Side-chain replacements in a nanobody against a YolD-like protein

The surface covered by this nanobody took in a stretch of helix, the loop following it, and a nearby strand with its flanking loops, all on a YolD-like protein from Acholeplasma laidlawii. Every structure and binding effect described here was computed, not measured.

Target sequence: MRPYTDRGIIKYSPFDGLAGFVDMMQELRYRLNKKPKPELQEDKLEDMDRIMKSAIQDNKQVTIMYLDDGYVYEYKGFITKLDEINRLLFIDKIKYEINNVIDIIIE

Starting nanobody: QVQLQESGGGLVQPGGSLRLSCAASGTGFGDDVMGWYRQAPGKERELVASINFQGNTNYAESVEGRFTISRDNVKNTLYLQMNSLKPEDTAMYYCRDYETDSWGQGTQVTVSS

Backbone model:
């Protein structure tokens, strides 16, 4: 989920002078501020795996930090499914690719 | 989509017991993560108990040892057994399916002498 999802359908009109320029500059800033995917150390990956399994065993909420299209987001919820074969983590109703999760904590 | 309906609320004296039920229709809830919430007048809705896809449970400190969450996947019904009820347990009780973000309409529990 991106903070600028309302910009997913942007159509330029010849009658949208200054407003069209502002939208175009906002899109450029969005693309230029993207961050690369961090390289996580093996110790961190093992810690996150342990935290996920502990949260499931104790049925506790977690907060994850995940990378989407160069931006980092947070979400808090219950782990509702863990698919280790396809490397998917489900939190509440939302599906996440584990490879894009950069941190997880138990609340 | 799952549709949830709570029942089993009512008026009970302090120290009494009630068992709440939450029946699922439509697709049912299977092994979804489910929870019970409550909301007393003038307060925010709070989580009381939850059960996950492995059957592991968690309880609010205020109800631990007195309330038990369970479910019957054949009947698609979630339960909350409430024992040793206190006046502060008075609230509207709601069930939730986290996977679909579905809520029931609630059942009132009133504990008074």
């Amino acid at each position: 989920m991106r903070p600028y999802t309302d910009r997913g359908i942007i159509k330029y009109s010849p009658f949208d002078g200054l407003a069209g320029f502002v939208d175009m500059m906002q899109e450029l800033r969005y693309r230029l501020n993207k961050k690369p995917k961090p390289e996580l150390q093996e110790d961190k990956l093992e810690d996150m795996d342990r935290i996920m399994k502990s949260a499931i065993q104790d049925n506790k909420q977690v907060t994850i930090m995940y990378l989407d299209d160069g931006y980092v987001y947070e979400y808090k919820g219950f782990i509702t499914k863990l698919d280790e074969i396809n490397r998917l983590l489900f939190i509440d109703k939302i599906k996440y690719e584990i490879n894009n999760v950069i941190d997880i904590i138990i609340e | 989509q799952v549709q949830l309906q709570e029942s089993g609320g009512g008026l009970v004296q302090p120290g009494g017991s009630l068992r709440l039920s939450c029946a699922a229709s439509g697709t049912g809830f299977g092994d979804d993560v489910m929870g019970w919430y409550r909301q007393a007048p003038g307060k925010e809705r709070e989580l009381v108990a939850s059960i996950n896809f492995q059957g592991n449970t968690n309880y609010a400190e205020s109800v631990e040892g007195r309330f038990t969450i369970s479910r019957d996947n054949v009947k698609n019904t979630l339960y909350l057994q409430m024992n040793s009820l206190k006046p502060e347990d008075t609230a509207m009780y709601y069930c939730r399916d986290y996977e679909t973000d579905s809520w029931g309409q609630g059942t009132q529990v009133t504990v008074s002498s």

Residues are numbered sequentially along each chain, not by an antibody scheme. The binder's CDR2 lay against target I56 to N59, and its CDR3 against target F78, T80, D92 and K93. Each variant carried one replacement in the template, meaning the best design up to then.

The first replacement was V33W, in CDR1, where the valine rested against target F78 and T80. With the template as the baseline, it sharply lowered predicted affinity. No reliable binding pose emerged, probably because an indole was too large for the space a valine had filled.

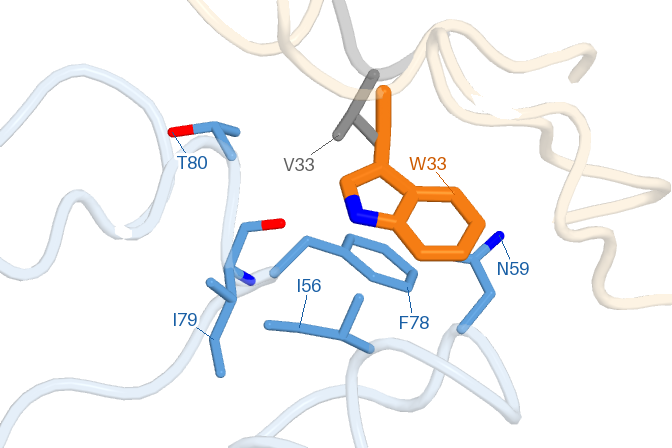
V33W laid onto the template's pose near target F78 and T80, with the old side chain gray, the new one orange and target residues blue. These views use one predicted model apiece and draw its polar contacts as dashes; a bond that most other predictions lack is treated as absent in the text.

D101T changed a CDR3 aspartate that lay against target K93. Owing to it, the modelled complex weakened greatly. The binder's placement became uncertain, and losing a negative charge beside the lysine was a plausible cause.

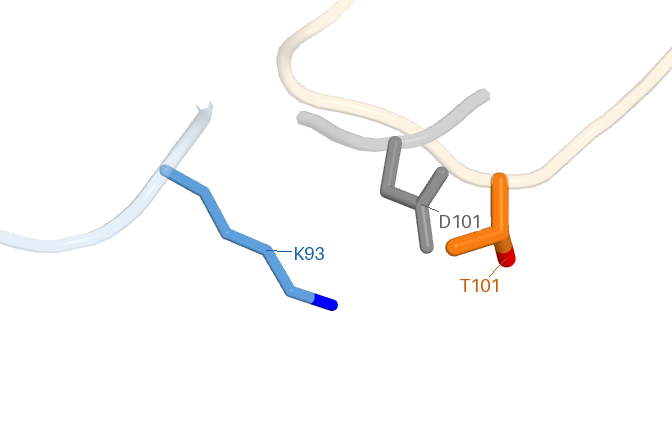
D101T beside target K93.

S50I replaced a CDR2 serine that hydrogen bonded to target N59 through both backbone and side chain. The predicted direction for binding was steeply downward. There was no dependable pose to inspect, but isoleucine has no hydroxyl and likely crowded this polar spot.

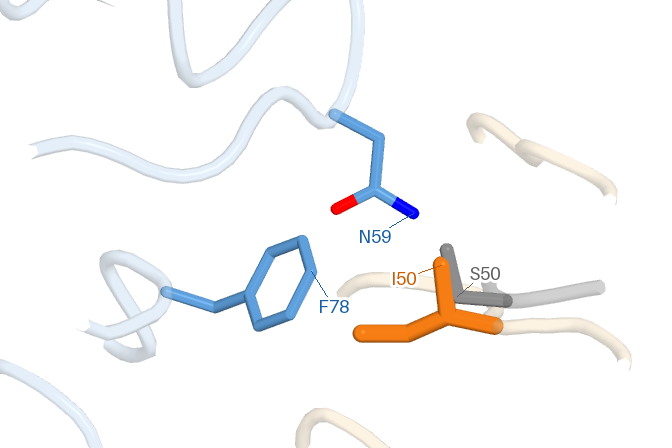
S50I with target N59 and F78.

S50P put proline at the same point of contact with N59. The substitution greatly reduced predicted affinity. The pose was again unresolved; proline lacks both the hydroxyl and a backbone NH, so it probably could not pair with N59 as serine had.

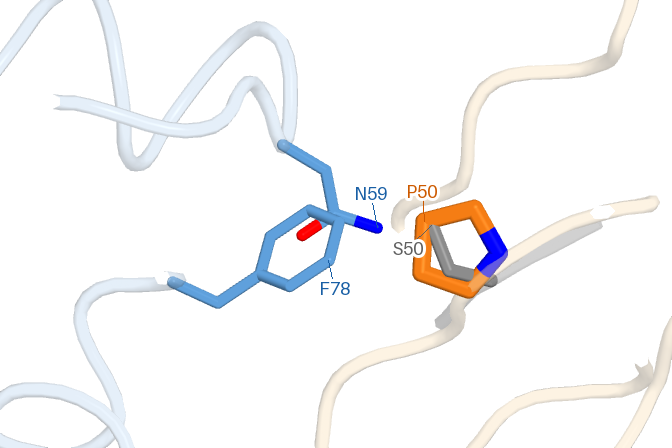
S50P laid onto the template's pose near target N59 and F78.

F53M exchanged the CDR2 ring that sat against target I56, I79, T80 and K81. Relative to the template, computed affinity fell a long way. No convincing complex formed, suggesting that a flexible hydrophobic chain could not stand in for a flat, rigid ring.

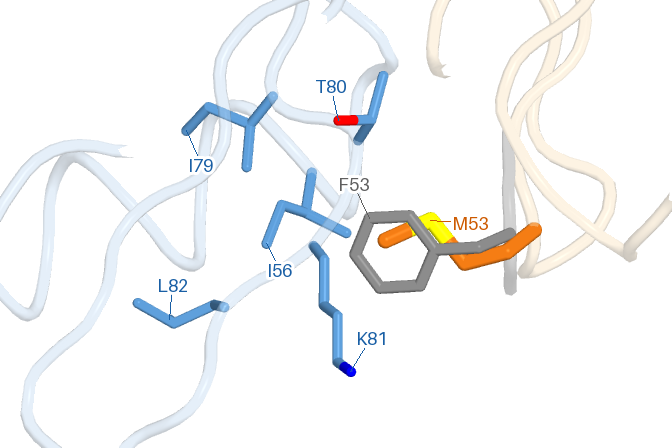
F53M among target I56, I79, T80 and K81.

D101S put serine in place of the aspartate next to target K93. The modelled complex weakened, though less severely than with threonine. Its pose was also doubtful, and the shared loss of charge again seemed the likeliest explanation.

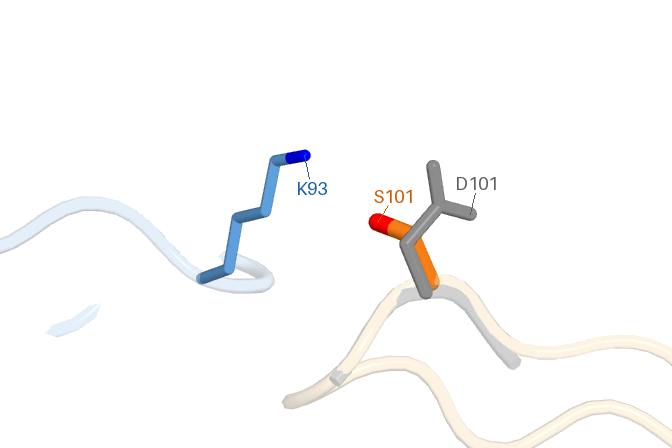
D101S beside target K93.

E99W replaced a CDR3 glutamate that touched target T80. Predicted binding went strongly downward. The binder found no settled position, perhaps because this site could not accommodate a bulky aromatic group.

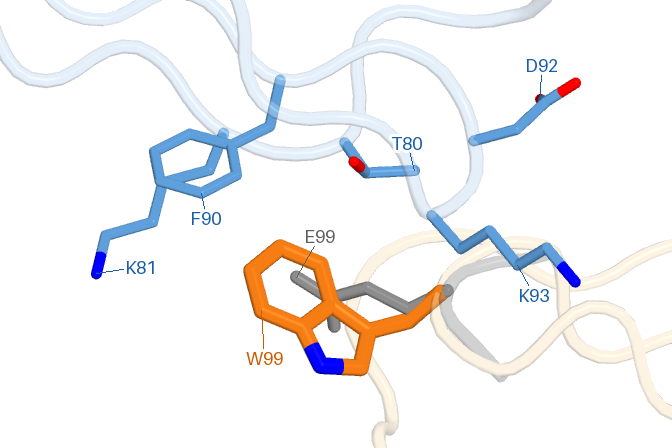
E99W near target T80, D92 and K93.

F53T put a small polar residue where the ring met target I56 and I79 to K81. The substitution cut expected affinity heavily. No trustworthy pose remained, and threonine presumably left much of that surface uncovered.

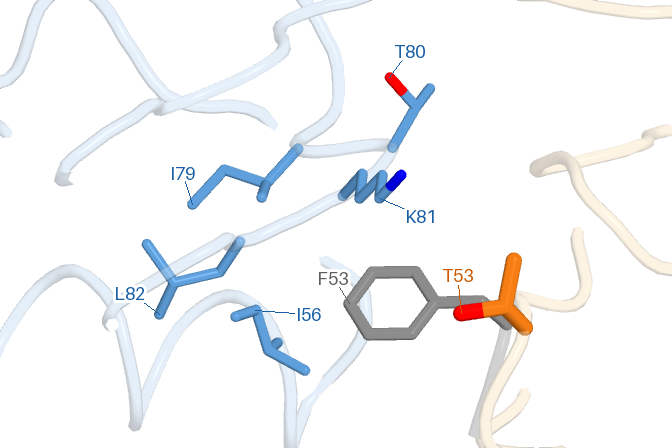
F53T laid onto the template's pose near target I56, T80 and K81.

N56A shortened a CDR2 asparagine that touched target Q57, hydrogen bonded to the backbone of I56 and Q57, and bonded to N59 through its own backbone. Against the template, it raised predicted affinity, and this variant became the new template. Alanine kept only the backbone bond to N59, while binder F53 lost touch with K81. The contacts alone did not explain the gain; possibly the amide's bonds had not repaid the cost of ordering it and stripping away its water.

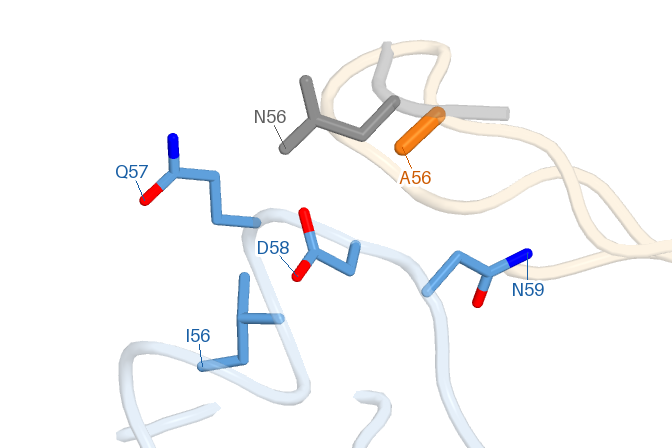
N56A beside target I56, Q57, D58 and N59.

N52P replaced a CDR2 asparagine that hydrogen bonded to the backbone of target I56 and leaned on N59. The modelled complex became much weaker. No clear pose was found; proline could not donate that bond and may also have distorted the loop.

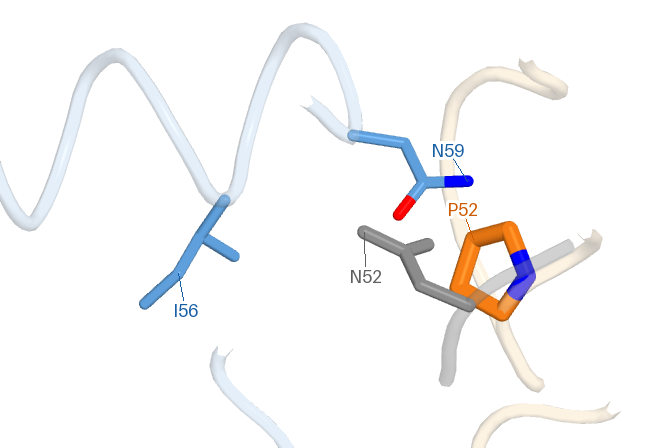
N52P laid onto the template's pose near target I56 and N59.

N58D put a charge on a binder residue that touched target N59 and hydrogen bonded to its backbone. The direction of predicted binding was downward. Aspartate still touched N59 and formed a salt bridge with K60, but the hydrogen bond was gone. Apparently the new ion pair did not compensate for losing the amide as a donor.

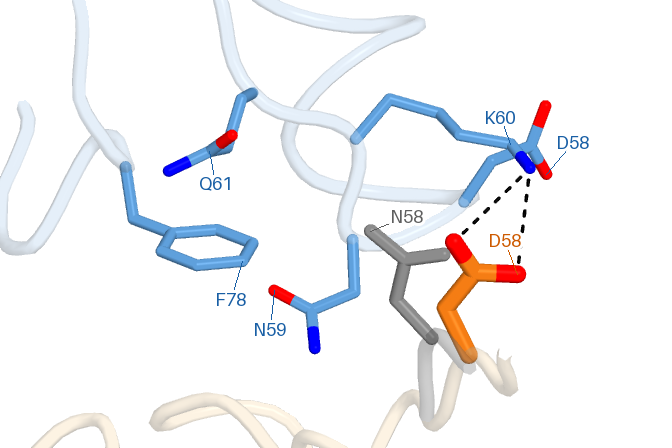
N58D with target N59, K60 and F78.

N58A removed that amide, the partner of the N59 backbone, altogether. The substitution reduced computed affinity by a wide margin. Alanine still touched N59, and binder F53 regained K81, but the hydrogen bond was missing with no salt bridge to offset it, which may be why it fared worse than aspartate.

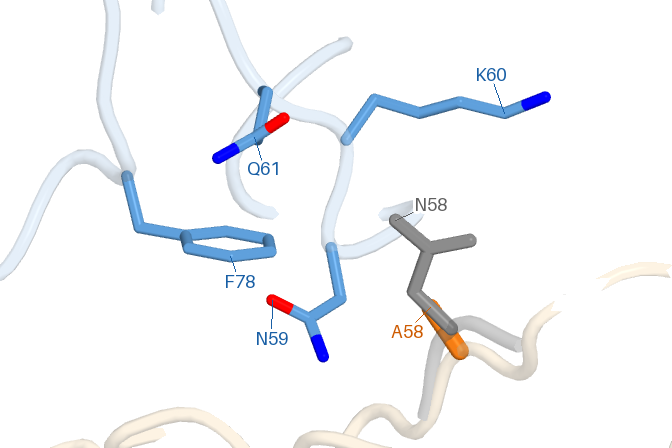
N58A with target N59, K60 and F78.

F53V placed valine where the ring now contacted target I56 and T80. Compared with the template, predicted affinity dropped steeply. The pose was unreliable, and valine was probably too short to span those residues.

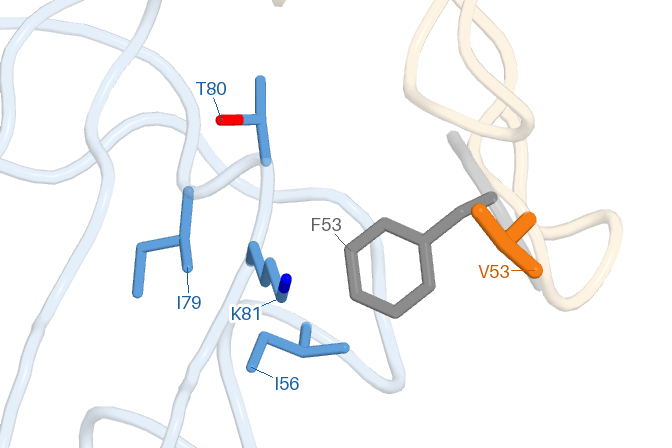
F53V near target I56 and T80.

S50F replaced the serine that bonded to target N59 and, in this template, also touched F78. The modelled complex weakened drastically. No credible pose resulted, and like the earlier replacements here, this one pointed to a need for a small hydrogen-bonding residue.

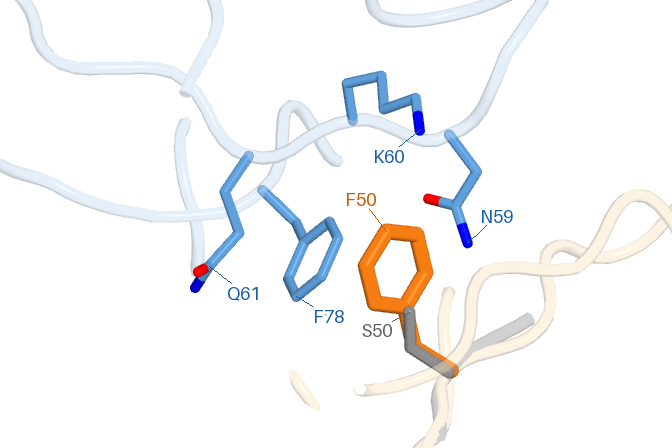
S50F laid onto the template's pose near target N59 and F78.

Y98H changed a CDR3 tyrosine that lay against target F78 and D92 and shared a backbone-to-backbone hydrogen bond with K93. Predicted binding moved upward, and H98 joined A56 in the template. Histidine kept the F78 contact and the K93 bond and added a hydrogen bond to D92, while binder N58 came into contact with F78. The smaller ring likely suited a site with an aromatic neighbor on one side and a carboxylate on the other.

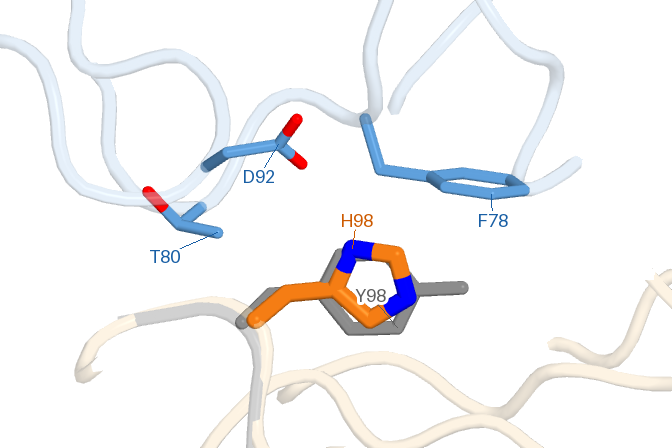
Y98H with target F78, T80 and D92.

A56N restored asparagine where alanine made only a backbone bond to target N59. The substitution reduced predicted affinity. The bonds to the I56 and Q57 backbone returned, along with the Q57 contact, while binder N58 lost F78. Alanine was thus preferred with either tyrosine or histidine at binder position 98, despite making fewer hydrogen bonds.

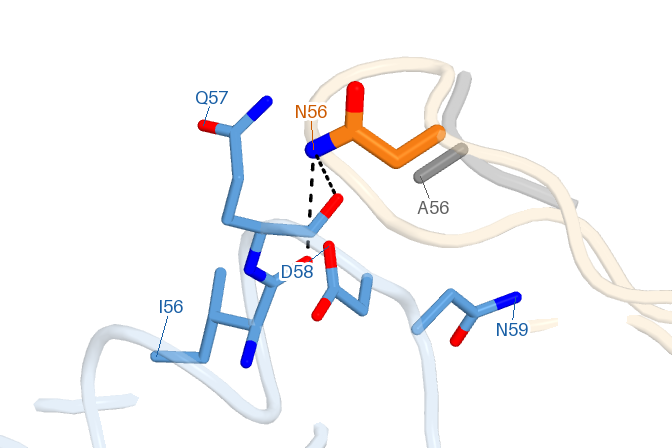
A56N beside target I56, Q57, D58 and N59.

F53I put isoleucine in place of the ring on target I56 and T80. With the template as the baseline, expected affinity was far lower. Isoleucine held no lasting contact with the target. Binder Q54 also lost I56 and N58 lost its packing on N59, while A56 picked up D58, suggesting that CDR2 shifted without the ring to seat it.

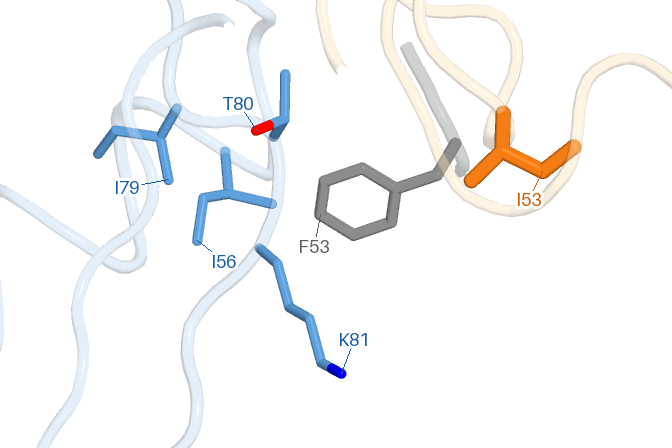
F53I near target I56 and T80.

E99N put a shorter, neutral side chain in place of the glutamate on target T80. The modelled complex strengthened, and the replacement was kept. Asparagine still touched T80, while binder N58 lost F78 and D101 lost a salt bridge to K93, though it stayed against that lysine. These contacts did not account for the gain; removing a negative charge near target D92 may have helped, provided the new residue was compact, as tryptophan was not.

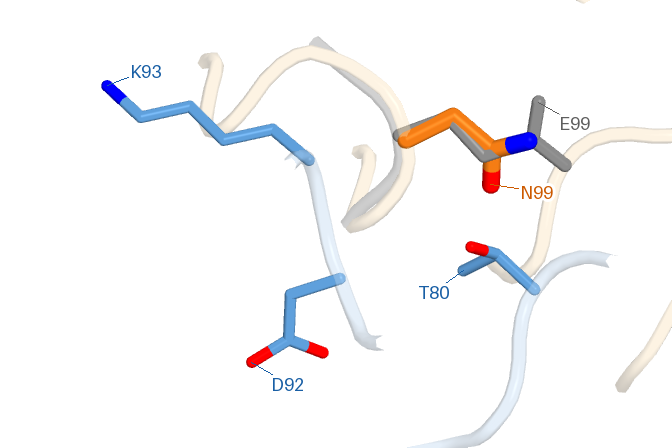
E99N near target T80, D92 and K93.

The best design overall was N56A+Y98H+E99N. It was predicted to bind far better than the starting nanobody, and its interface was modelled with confidence.

Final nanobody: QVQLQESGGGLVQPGGSLRLSCAASGTGFGDDVMGWYRQAPGKERELVASINFQGATNYAESVEGRFTISRDNVKNTLYLQMNSLKPEDTAMYYCRDHNTDSWGQGTQVTVSS

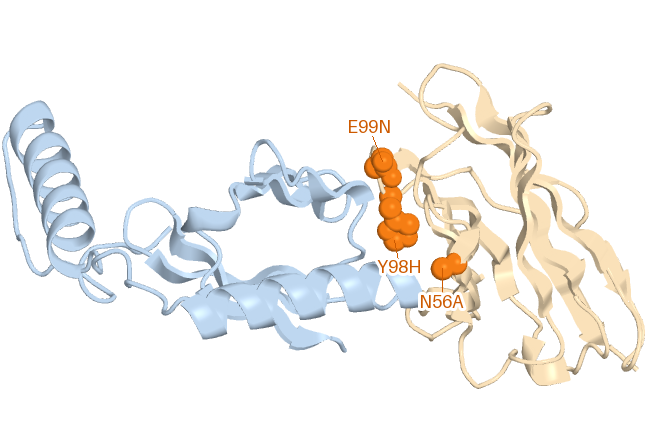
The final complex, with the target pale blue, the binder pale orange and the side chains changed from the start as orange spheres.

The predictions favored a binder that met target N59 and the neighboring backbone with compact polar groups: S50 for N59 itself, N52 for the I56 backbone and N58 for the N59 backbone. At binder position 56, alanine and its backbone bond sufficed. The surface around target I56 and T80 called for the ring of F53, while F78 was covered by V33, framework L47 and H98. Near target D92 and K93, the models favored histidine at 98, asparagine at 99 and aspartate at 101; R96, which was never varied, also formed a salt bridge with D92 in the final complex.

The predictions argued against tryptophan at binder positions 33 and 99, bulky hydrophobic residues at 50, proline at 50 or 52, non-aromatic residues at 53, and giving up the amide at 58 or the acid at 101. An extra hydrogen bond or salt bridge did not by itself mean better predicted binding on this surface.